Researcher: The target is a heavy-metal-associated domain-containing protein from an unclassified Bartonella.

Target sequence: MSENADIVFRVADMTCGHCVKSVTNAIVEALPNAIVKADVASHLVTVSGTQDAAKVKQAIIDADYTPEAV

Starting antibody Fv, each chain numbered sequentially: VH: EVQLVESGGDLVKPGGSLKLSCAASGFIIRFDRMSWVRQTPDKRLEWVATILPGVDETYYPDTVKGRFTISRDNAKNTLYLQMSSLKSEDTAMYYCTRSERGPDGPLRGMDYWGQGTSVTVSS VL: NIMMTQSPSSLAVSAGEKVTMNCKSSQSVFSSSKGINSLAWYQQKPGQSPKLLIYWASTRESGVPDRFTGSGSGTDFTLTISSVQTEDLAVYYCHQRLYVSRQTFGGGTKLEIK

This is the structural model for those sequences.
């Protein structure tokens, strides 16, 4: 297990399965080693395998979604 | 019915400042991606600012970055554009816009535009 | 910035004719994460604000007549009006929003009806 905390964003406008796929693809495209868990019910996106929170945030924004740091 | 009504356009001298307002009705601006787009006298359209829903994240092209600030007052349901260090090149009709999102998928386009407010920067 | 070049800058046709106008971007505006081309078309009639016609390159906005068709992908896009009506007199703009920080419009195509 990584000793570093996962990067977590709340993405309130991620409301569907297509939204989850888009957000996941955007993060992995920007950060190929990232492991993404995105959940529609909680609106949470959890990213491990990177410490670059700014790049994760920008990837979500460029996918047309609105991240909020938890 | 969605309406966007811009105001505050005026004649100002170079180096001056101006604050534009956009009163929104028929929707809550806190939940939508809002932008300012200007149309110069030669009829070209130019994006000048975007603010993200629910947060104060803002974006600008290099032509206005550092001089223009987009903001909103959620209690008044009103979008603003604070302009400073105005140049003759800033002369334009300024439109307030909303980006549309459908039930599933990416943002579509700017589905609502106001009638615009005119800004003239001249000596 | 992604430059958007529209052609022709203006044209005049008779009512009922087919019109084709083009929009070319300096880079691809396809978003693989979103699965769409981040390209929209706007119509601006004289004295009016722009109105959204087409989004995602080829999807008509609600209420837009089916004579308007958007096509193309990547860098090359076309707006076609299959049978021009007199009320279609307008300037037509393409717009790309691949990235929120680098949005650009084309210079417009002015359509006149003879």
């Amino acid at each position: 297990m990584s000793e570093n905390a996962d990067i977590v964003f709340r993405v309130a406008d991620m409301t569907c399965g297509h939204c989850v796929k888009s957000v996941t693809n955007a993060i992995v495209e920007a950060l190929p080693n990232a492991i993404v868990k995105a959940d529609v019910a909680s609106h949470l996106v959890t990213v491990s395998g990177t410490q670059d929170a700014a790049k994760v945030k920008q990837a979500i924004i460029d996918a047309d979604y609105t991240p909020e740091a938890v | 019915e969605v309406q966007l009504v811009e105001s505050g356009g005026d004649l100002v001298k170079p180096g001056g400042s101006l604050k534009l307002s956009c009163a929104a009705s028929g929707f809550i601006i806190r939940f939508d991606r809002m932008s300012w787009v200007r149309q110069t006298p030669d009829k070209r359209l130019e994006w000048v600012a975007t603010i993200l829903p629910g947060v104060d994240e803002t974006y600008y092209p290099d032509t206005v970055k550092g001089r223009f600030t987009i903001s909103r007052d959620n209690a008044k349901n009103t979008l603003y554009l604070q302009m400073s260090s105005l140049k003759s090149e800033d002369t334009a009709m300024y439109y307030c816009t909303r980006s549309e999102r459908g039930p599933d998928g990416p943002l579509r386009g700017m589905d609502y535009w106001g009638q615009g407010t005119s800004v003239t920067v001249s000596s | 910035n992604i430059m958007m070049t529209q052609s022709p800058s203006s044209l005049a046709v008779s009512a009922g004719e087919k019109v084709t106008m083009n929009c070319k971007s300096s880079q691809s505006v396809f978003s693989s994460s979103k699965g769409i081309n981040s390209l929209a078309w706007y119509q601006q009639k004289p004295g009016q604000s722009p109105k959204l016609l087409i989004y995602w390159a080829s999807t008509r906005e609600s209420g837009v007549p089916d004579r308007f068709t958007g096509s193309g992908s990547g860098t090359d896009f076309t707006l076609t009006i299959s049978s021009v009506q007199t009320e279609d007199l307008a300037v037509y703009y393409c717009h790309q929003r691949l990235y929120v920080s680098r949005q650009t419009f084309g210079g417009g195509t002015k359509l006149e009806i003879k």

Modeller: Every structure and binding outcome here is a computed prediction, and none comes from an assay.

Researcher: Does the first step, heavy I28T with light S33A, weaken or strengthen the predicted grip?

Modeller: It strengthens it, and this design becomes the parent for further swaps. Light 33, in CDR-L1, rests against the target's helical N25 and A26 and hydrogen-bonds through its backbone to target S22. Alanine keeps all of that, so the hydroxyl seems dispensable. Heavy 28, in CDR-H1, has no lasting contact either way, and heavy D104 loses its packing against target C16. The contacts don't explain the gain.

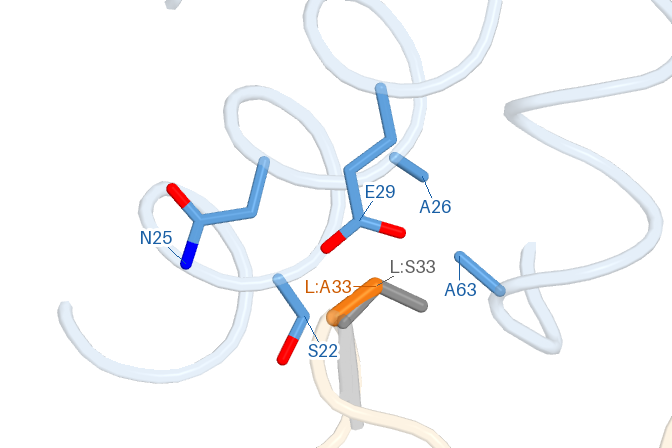
Light S33A, with the old side chain gray, the new one orange, and target S22, N25, A26, E29 and A63 blue. Here and below, any dashes link polar atoms that lie close in one sampled model; the discussion ignores those that don't recur across predictions.

Researcher: Does light A33S with light R97D sacrifice modelled binding strength?

Modeller: Yes, so the parent stays. Serine retains only the contact with target A26. In CDR-L3, light R97 forms a salt bridge with target D64, which the like-charged aspartate cannot replace. Hydrogen bonds from heavy R33 to target I61 and light V100 to target D62 also disappear. The charge reversal is a plausible cause, though it isn't isolated.

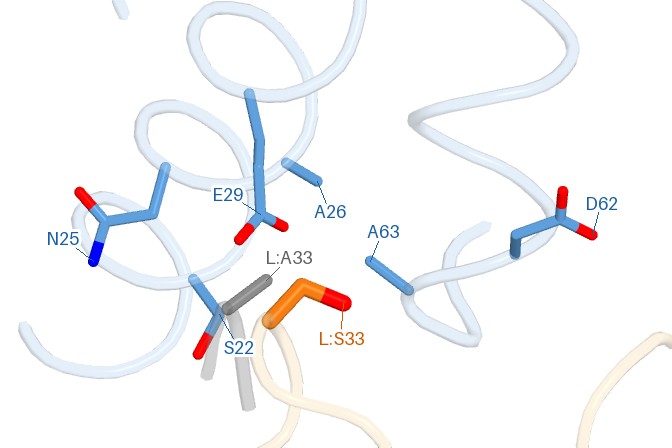
Light A33S beside target S22, N25, A26 and D62.

Researcher: Rate heavy R30N with light F30Y as positive, negative or null for predicted affinity.

Modeller: Positive, most likely, and both are kept. Neither position, in CDR-H1 and CDR-L1 respectively, holds a steady contact before or after. Elsewhere, heavy V55 settles against target T66 and heavy E57 against target I61, so the benefit may be indirect.

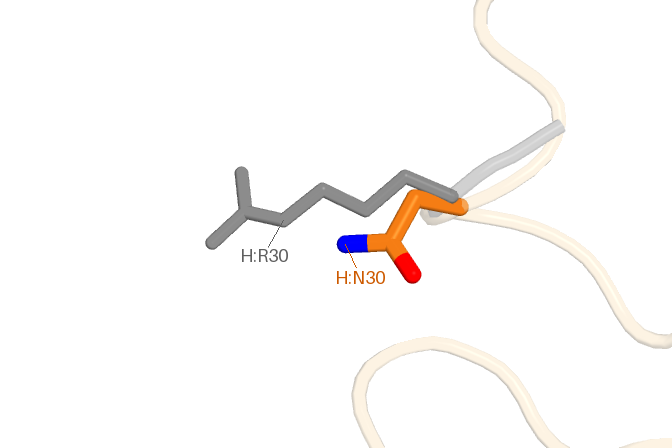
Heavy R30N, with no target residue near enough to draw.

Researcher: Say whether combining heavy G105R, heavy L107D and light A33S hurts or helps computed binding.

Modeller: It hurts badly, and none is kept. In the parent's CDR-H3, heavy G105 grazes target Y65, while heavy L107 lies against target D64 and hydrogen-bonds to it through the backbone. Light A33 meets target S22 and A26. The variant cannot be placed reliably, so its contacts are unknown. An aspartate beside target D64 may be repelled, but any of the swaps could contribute.

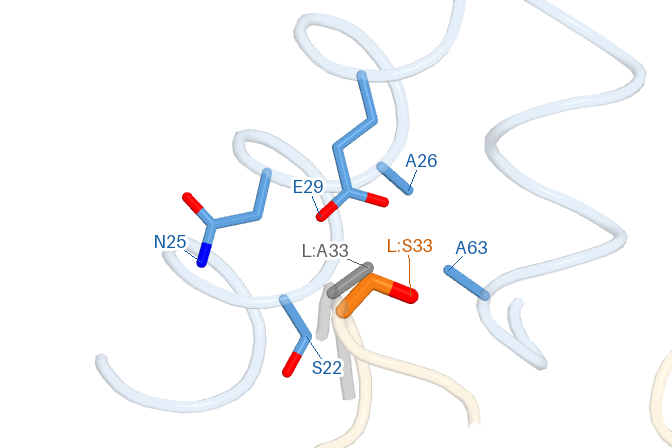
Light A33S near target S22, N25, A26, E29 and A63.

Researcher: Rank heavy L107G alone against the parent: which is expected to bind more strongly?

Modeller: The parent, by a wide margin, so leucine stays. With glycine there is no dependable binding pose. Glycine could in principle make the same backbone hydrogen bond to target D64, which suggests that the leucine side chain matters, through packing or by steadying the loop.

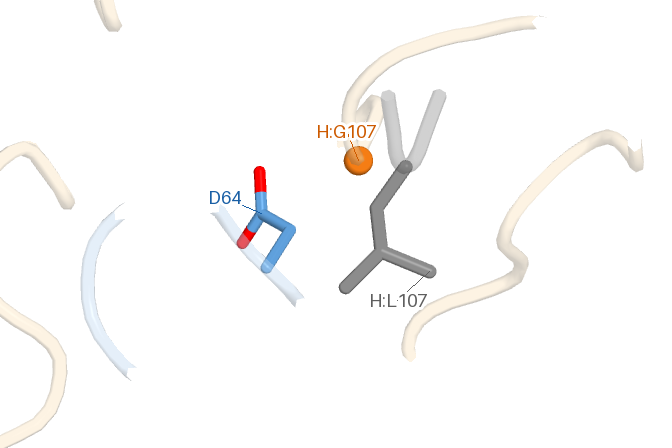
Heavy L107G beside target D64.

Researcher: Does heavy G102K loosen or tighten the modelled grip?

Modeller: It tightens it, and the lysine joins the parent. Neither residue at this CDR-H3 position engages the target steadily. Its neighbour, heavy R101, gains packing against target D13, while heavy E57 loses its contact with target I61. Replacing a flexible glycine may favor a useful loop shape.

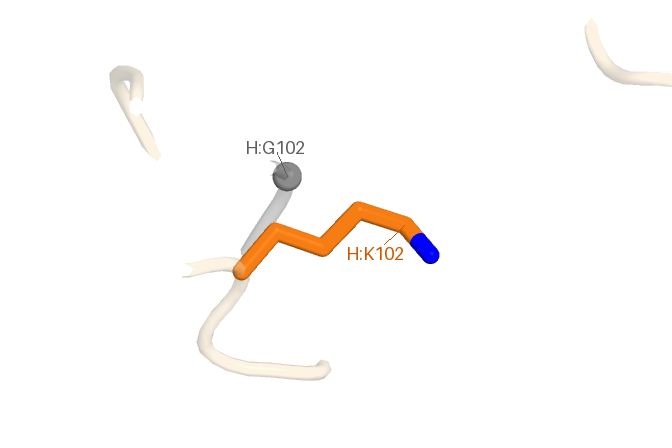
Heavy G102K, with no target residue within drawing range.

Researcher: Does heavy R108L cost any predicted strength?

Modeller: Yes, and the swap is dropped. This CDR-H3 position has no persistent target contact with either side chain. Heavy R101 shifts its packing from target D13 to D64, and heavy P53 meets target T66. Those changes don't clearly account for the loss.

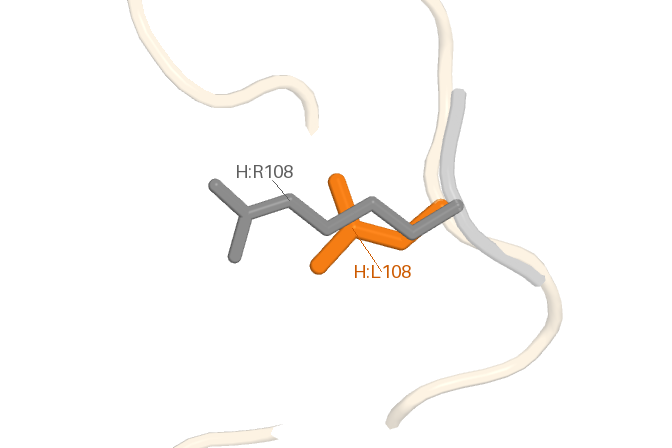
Heavy R108L, with no target residue close enough to show.

Researcher: Is light A33I positive, negative or null for expected affinity?

Modeller: Strongly negative, most likely, so alanine stays. Isoleucine keeps target A26 and reaches D62 and A63, but gives up N25 and the hydrogen bond to S22. Light R97 and heavy R33 lose contacts with target D64, and heavy Y59 with target I61, although new ones form at target Y65 and T66. The branched side chain may be too bulky against the helix, shifting the wider interface.

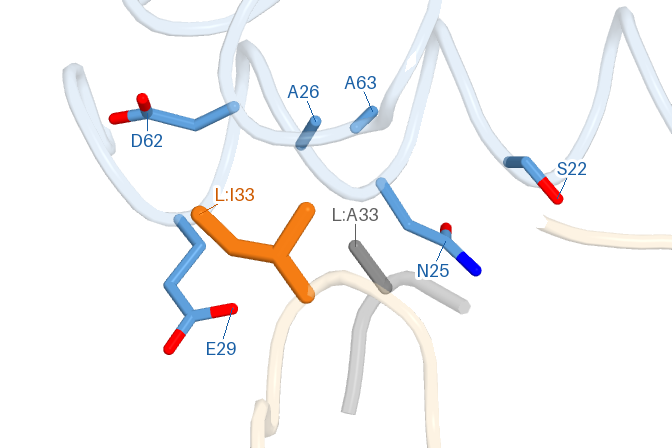
Light A33I among target S22, N25, A26, D62 and A63.

Researcher: Does heavy L52F with heavy L107Y help or hurt binding in the predictions?

Modeller: It hurts greatly, and both leucines remain. Heavy L52, in CDR-H2, nestles against target I61 and T66, and heavy L107 against target D64. The aromatic pair yields no trustworthy pose. The rings may crowd places that suit leucine, but this step cannot separate their effects.

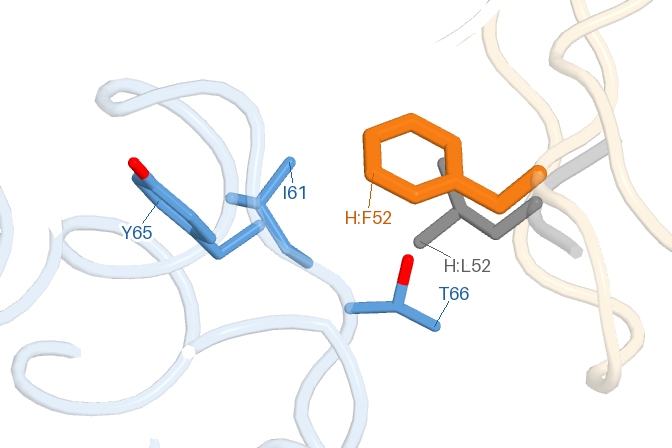
Heavy L52F beside target I61, Y65 and T66.

Researcher: Which is predicted to bind more strongly, the parent or a variant with heavy R33P, light A33L and light Y99L?

Modeller: The parent, by far, and it stays. Its heavy R33, in CDR-H1, hydrogen-bonds to the backbone of target I61 and leans on D64. Light A33 sits against the target helix, and light Y99, in CDR-L3, against target D62. Proline cannot donate that hydrogen bond and may distort the loop, but the variant's placement is too uncertain to assign blame.

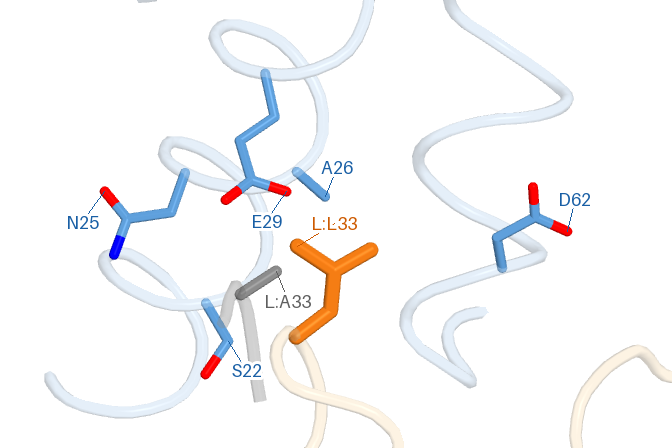
Light A33L near target S22, N25, A26, E29 and D62.

Researcher: Does heavy R101H with light V100S weaken or strengthen the computed grip?

Modeller: It weakens it sharply, so neither is kept. Histidine preserves arginine's packing against target D13 and its hydrogen bond to the D64 backbone. In CDR-L3, serine keeps the backbone bond to target D62 but trades valine's packing against I61 for a hydrogen bond. Light R97 also loses its salt bridge to target D64. The lost nonpolar contact and charge pairing may outweigh the new hydrogen bonding.

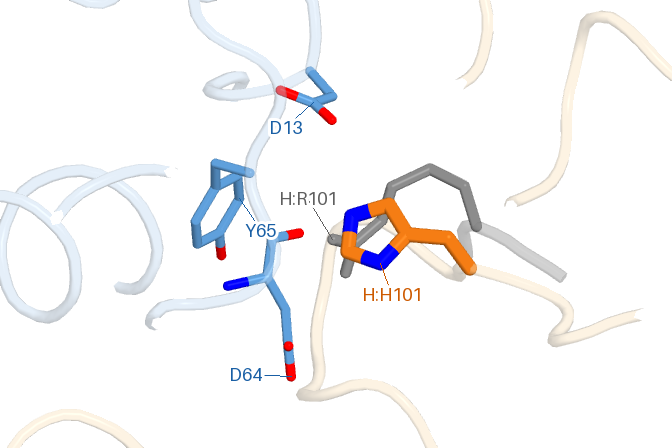
Heavy R101H beside target D13, D64 and Y65.

Researcher: Does heavy L107K sacrifice expected binding strength?

Modeller: Yes, a great deal, and the parent stands. Leucine's contacts with target D64 give way to an unresolved pose. Lysine might seem a natural partner for aspartate, but this position appears to need leucine's shape and nonpolar surface more than an opposite charge.

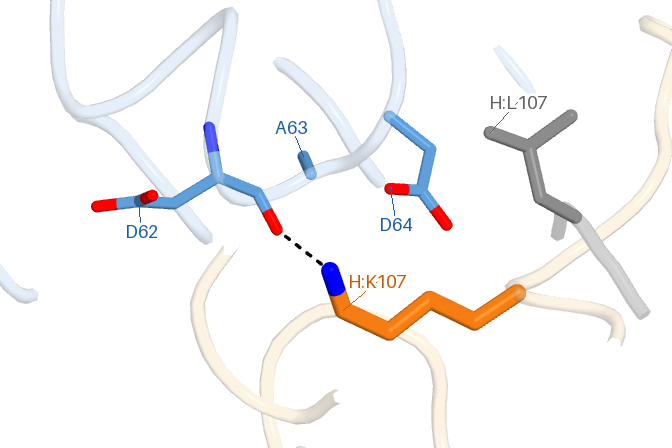
Heavy L107K near target D62, A63 and D64.

Researcher: Rate heavy F31D, heavy G105R and heavy M110F together for modelled affinity.

Modeller: Positive, most likely, and all three enter the parent. Heavy 105 goes from brushing target Y65 to brushing H18. Heavy 31, in CDR-H1, and heavy 110, in CDR-H3, make no stable contact before or after, so the contacts leave the gain unexplained. Heavy G105R is at least tolerated here, which points suspicion toward its companions in the earlier step.

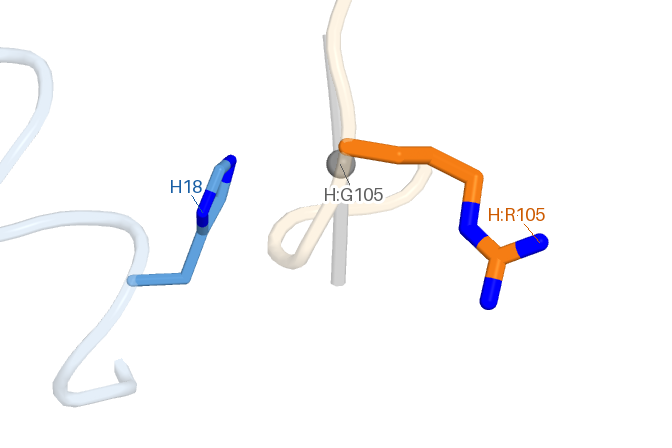
Heavy G105R beside target H18.

Researcher: Say whether light A33L with light Y99L hurts or helps predicted binding.

Modeller: It hurts severely, even without the proline, and both are discarded. Light A33 now rests only on target A26, whereas leucine also reaches E29 and D62. At light 99, tyrosine's packing against target D62 dwindles to a faint touch. Light V100 loses target I61 and D62, and heavy R33 loses target D64. Extra bulk at one site and a missing ring at the other could both contribute.

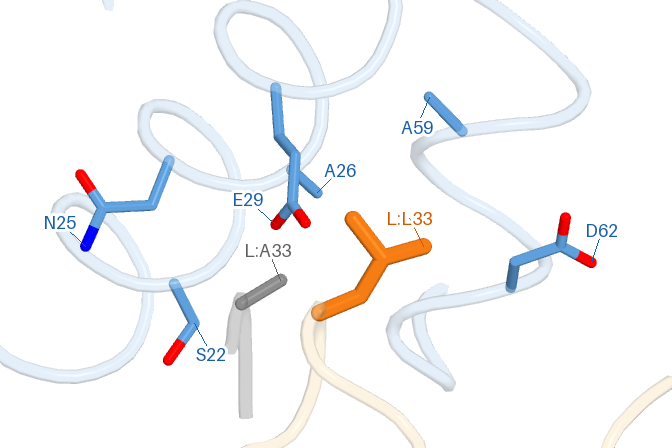
Light A33L among target residues including A26, E29, A59 and D62.

Researcher: Rank heavy D104L with light R97A against the parent for computed binding.

Modeller: The parent is predicted to be much stronger and is retained. Heavy D104, in CDR-H3, only skims target C16, H18 and C19, while leucine packs against C16. Heavy R101 also gains a salt bridge to target D13. However, light R97A removes the bridge to target D64, and heavy R33 loses its packing there. The gains apparently cannot make up for a poorer hold on that aspartate.

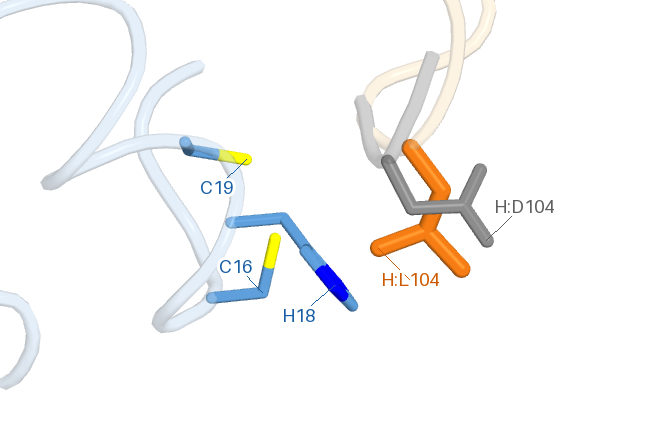
Heavy D104L beside target C16, H18 and C19.

Researcher: Does light T59N with light V100T weaken or strengthen the predicted grip?

Modeller: Neither. It is essentially unchanged, so the parent stays. Light 59, in CDR-L2, has no steady contact in either form. Threonine at light 100, branched like valine, keeps the packing against target I61 and the backbone bond to D62, and adds another hydrogen bond to D62. Light Y99 loses its contact with that residue, so the changes may cancel.

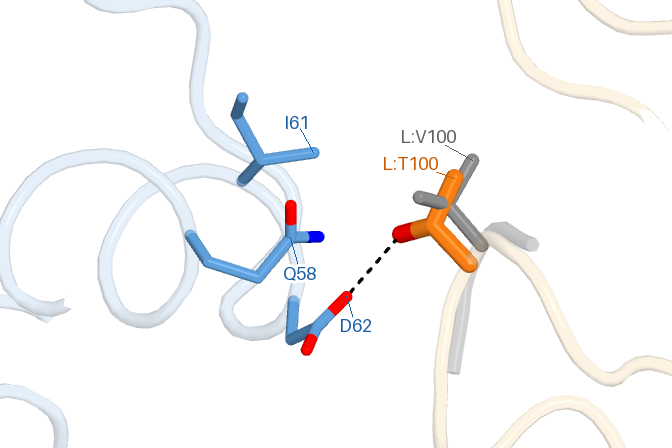
Light V100T near target Q58, I61 and D62.

Researcher: Does heavy E57Q with heavy R101L give up modelled strength?

Modeller: Yes, a lot, and neither carries forward. In CDR-H2, glutamine reduces the salt bridge with target K57 to a hydrogen bond. Heavy R101 lies across target D13, D64 and Y65 and bonds to the D64 backbone, whereas leucine just grazes D64 and T66. Heavy L52 and V55 also slip off target T66. Both swaps remove a charge that complements the target, so either may be responsible.

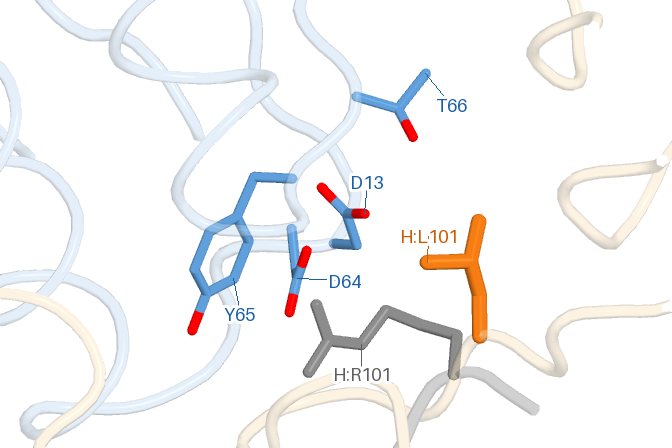
Heavy R101L beside target D13, D64, Y65 and T66.

Researcher: Are heavy P103Y, light A33Q and light V100E together positive, negative or null for predicted affinity?

Modeller: Very negative, most likely, so the parent is unchanged. In CDR-H3, tyrosine exchanges proline's backbone hydrogen bond to target Y65 for packing against D13. Both light positions keep their contacts, and heavy R101 gains polar ones, but light R97 loses its bridge to target D64. Glutamate may sit poorly near the acidic target D62, and glutamine may be too large at light 33.

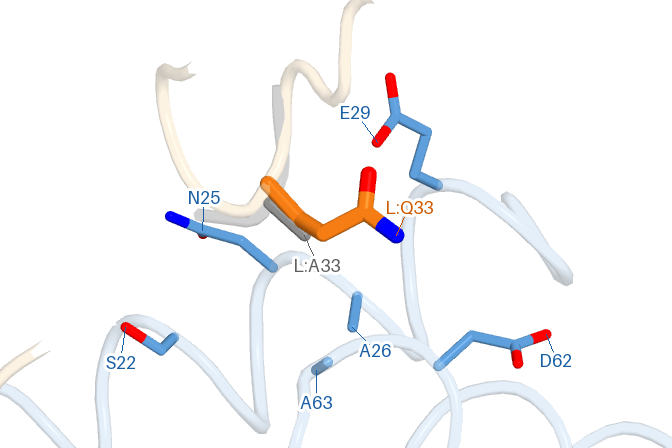
Light A33Q among target S22, N25, A26, E29, D62 and A63.

Researcher: Which design is best overall?

Modeller: The one carrying heavy I28T, R30N, F31D, G102K, G105R and M110F, with light F30Y and S33A. It is predicted to bind far better than the start, and its interface is modelled with confidence.

Final sequence: VH: EVQLVESGGDLVKPGGSLKLSCAASGFTINDDRMSWVRQTPDKRLEWVATILPGVDETYYPDTVKGRFTISRDNAKNTLYLQMSSLKSEDTAMYYCTRSERKPDRPLRGFDYWGQGTSVTVSS VL: NIMMTQSPSSLAVSAGEKVTMNCKSSQSVYSSAKGINSLAWYQQKPGQSPKLLIYWASTRESGVPDRFTGSGSGTDFTLTISSVQTEDLAVYYCHQRLYVSRQTFGGGTKLEIK

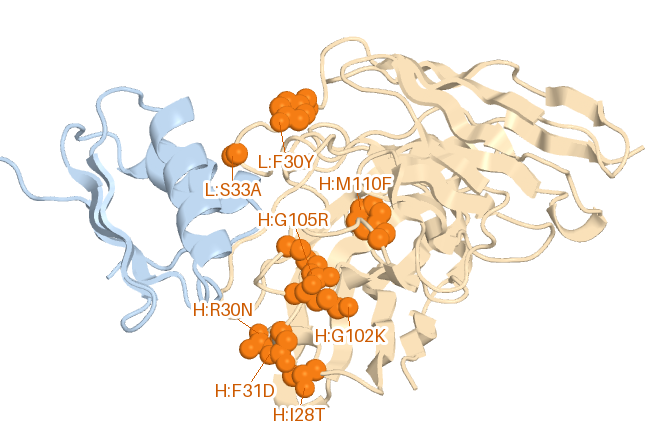
The final complex, with the target pale blue, the binder pale orange and side chains that differ from the start as orange spheres.

Researcher: What does this target want from a binder?

Modeller: The predictions favor a close fit around the target's I61 to T66, above all D64. That aspartate takes salt bridges from light K34 and R97, and packing from heavy R33, R101 and L107. Leucine at heavy 107 is especially well supported, since glycine and lysine each do much worse alone.

Target I61 is covered by the nonpolar surfaces of heavy L52, heavy Y59 and light V100, where threonine also seems tolerated. Aromatic light Y99 lies against target D62, acidic heavy E57 pairs with target K57, and light 33 favors a small alanine against target A26.

The predictions argue against bulk at light 33, acidic side chains facing target D62 and D64, and losing the arginines around that patch, although the last two lessons rest on combined swaps. Most retained swaps make no steady target contact, so the favored approach is to preserve this core and vary the loop positions around it.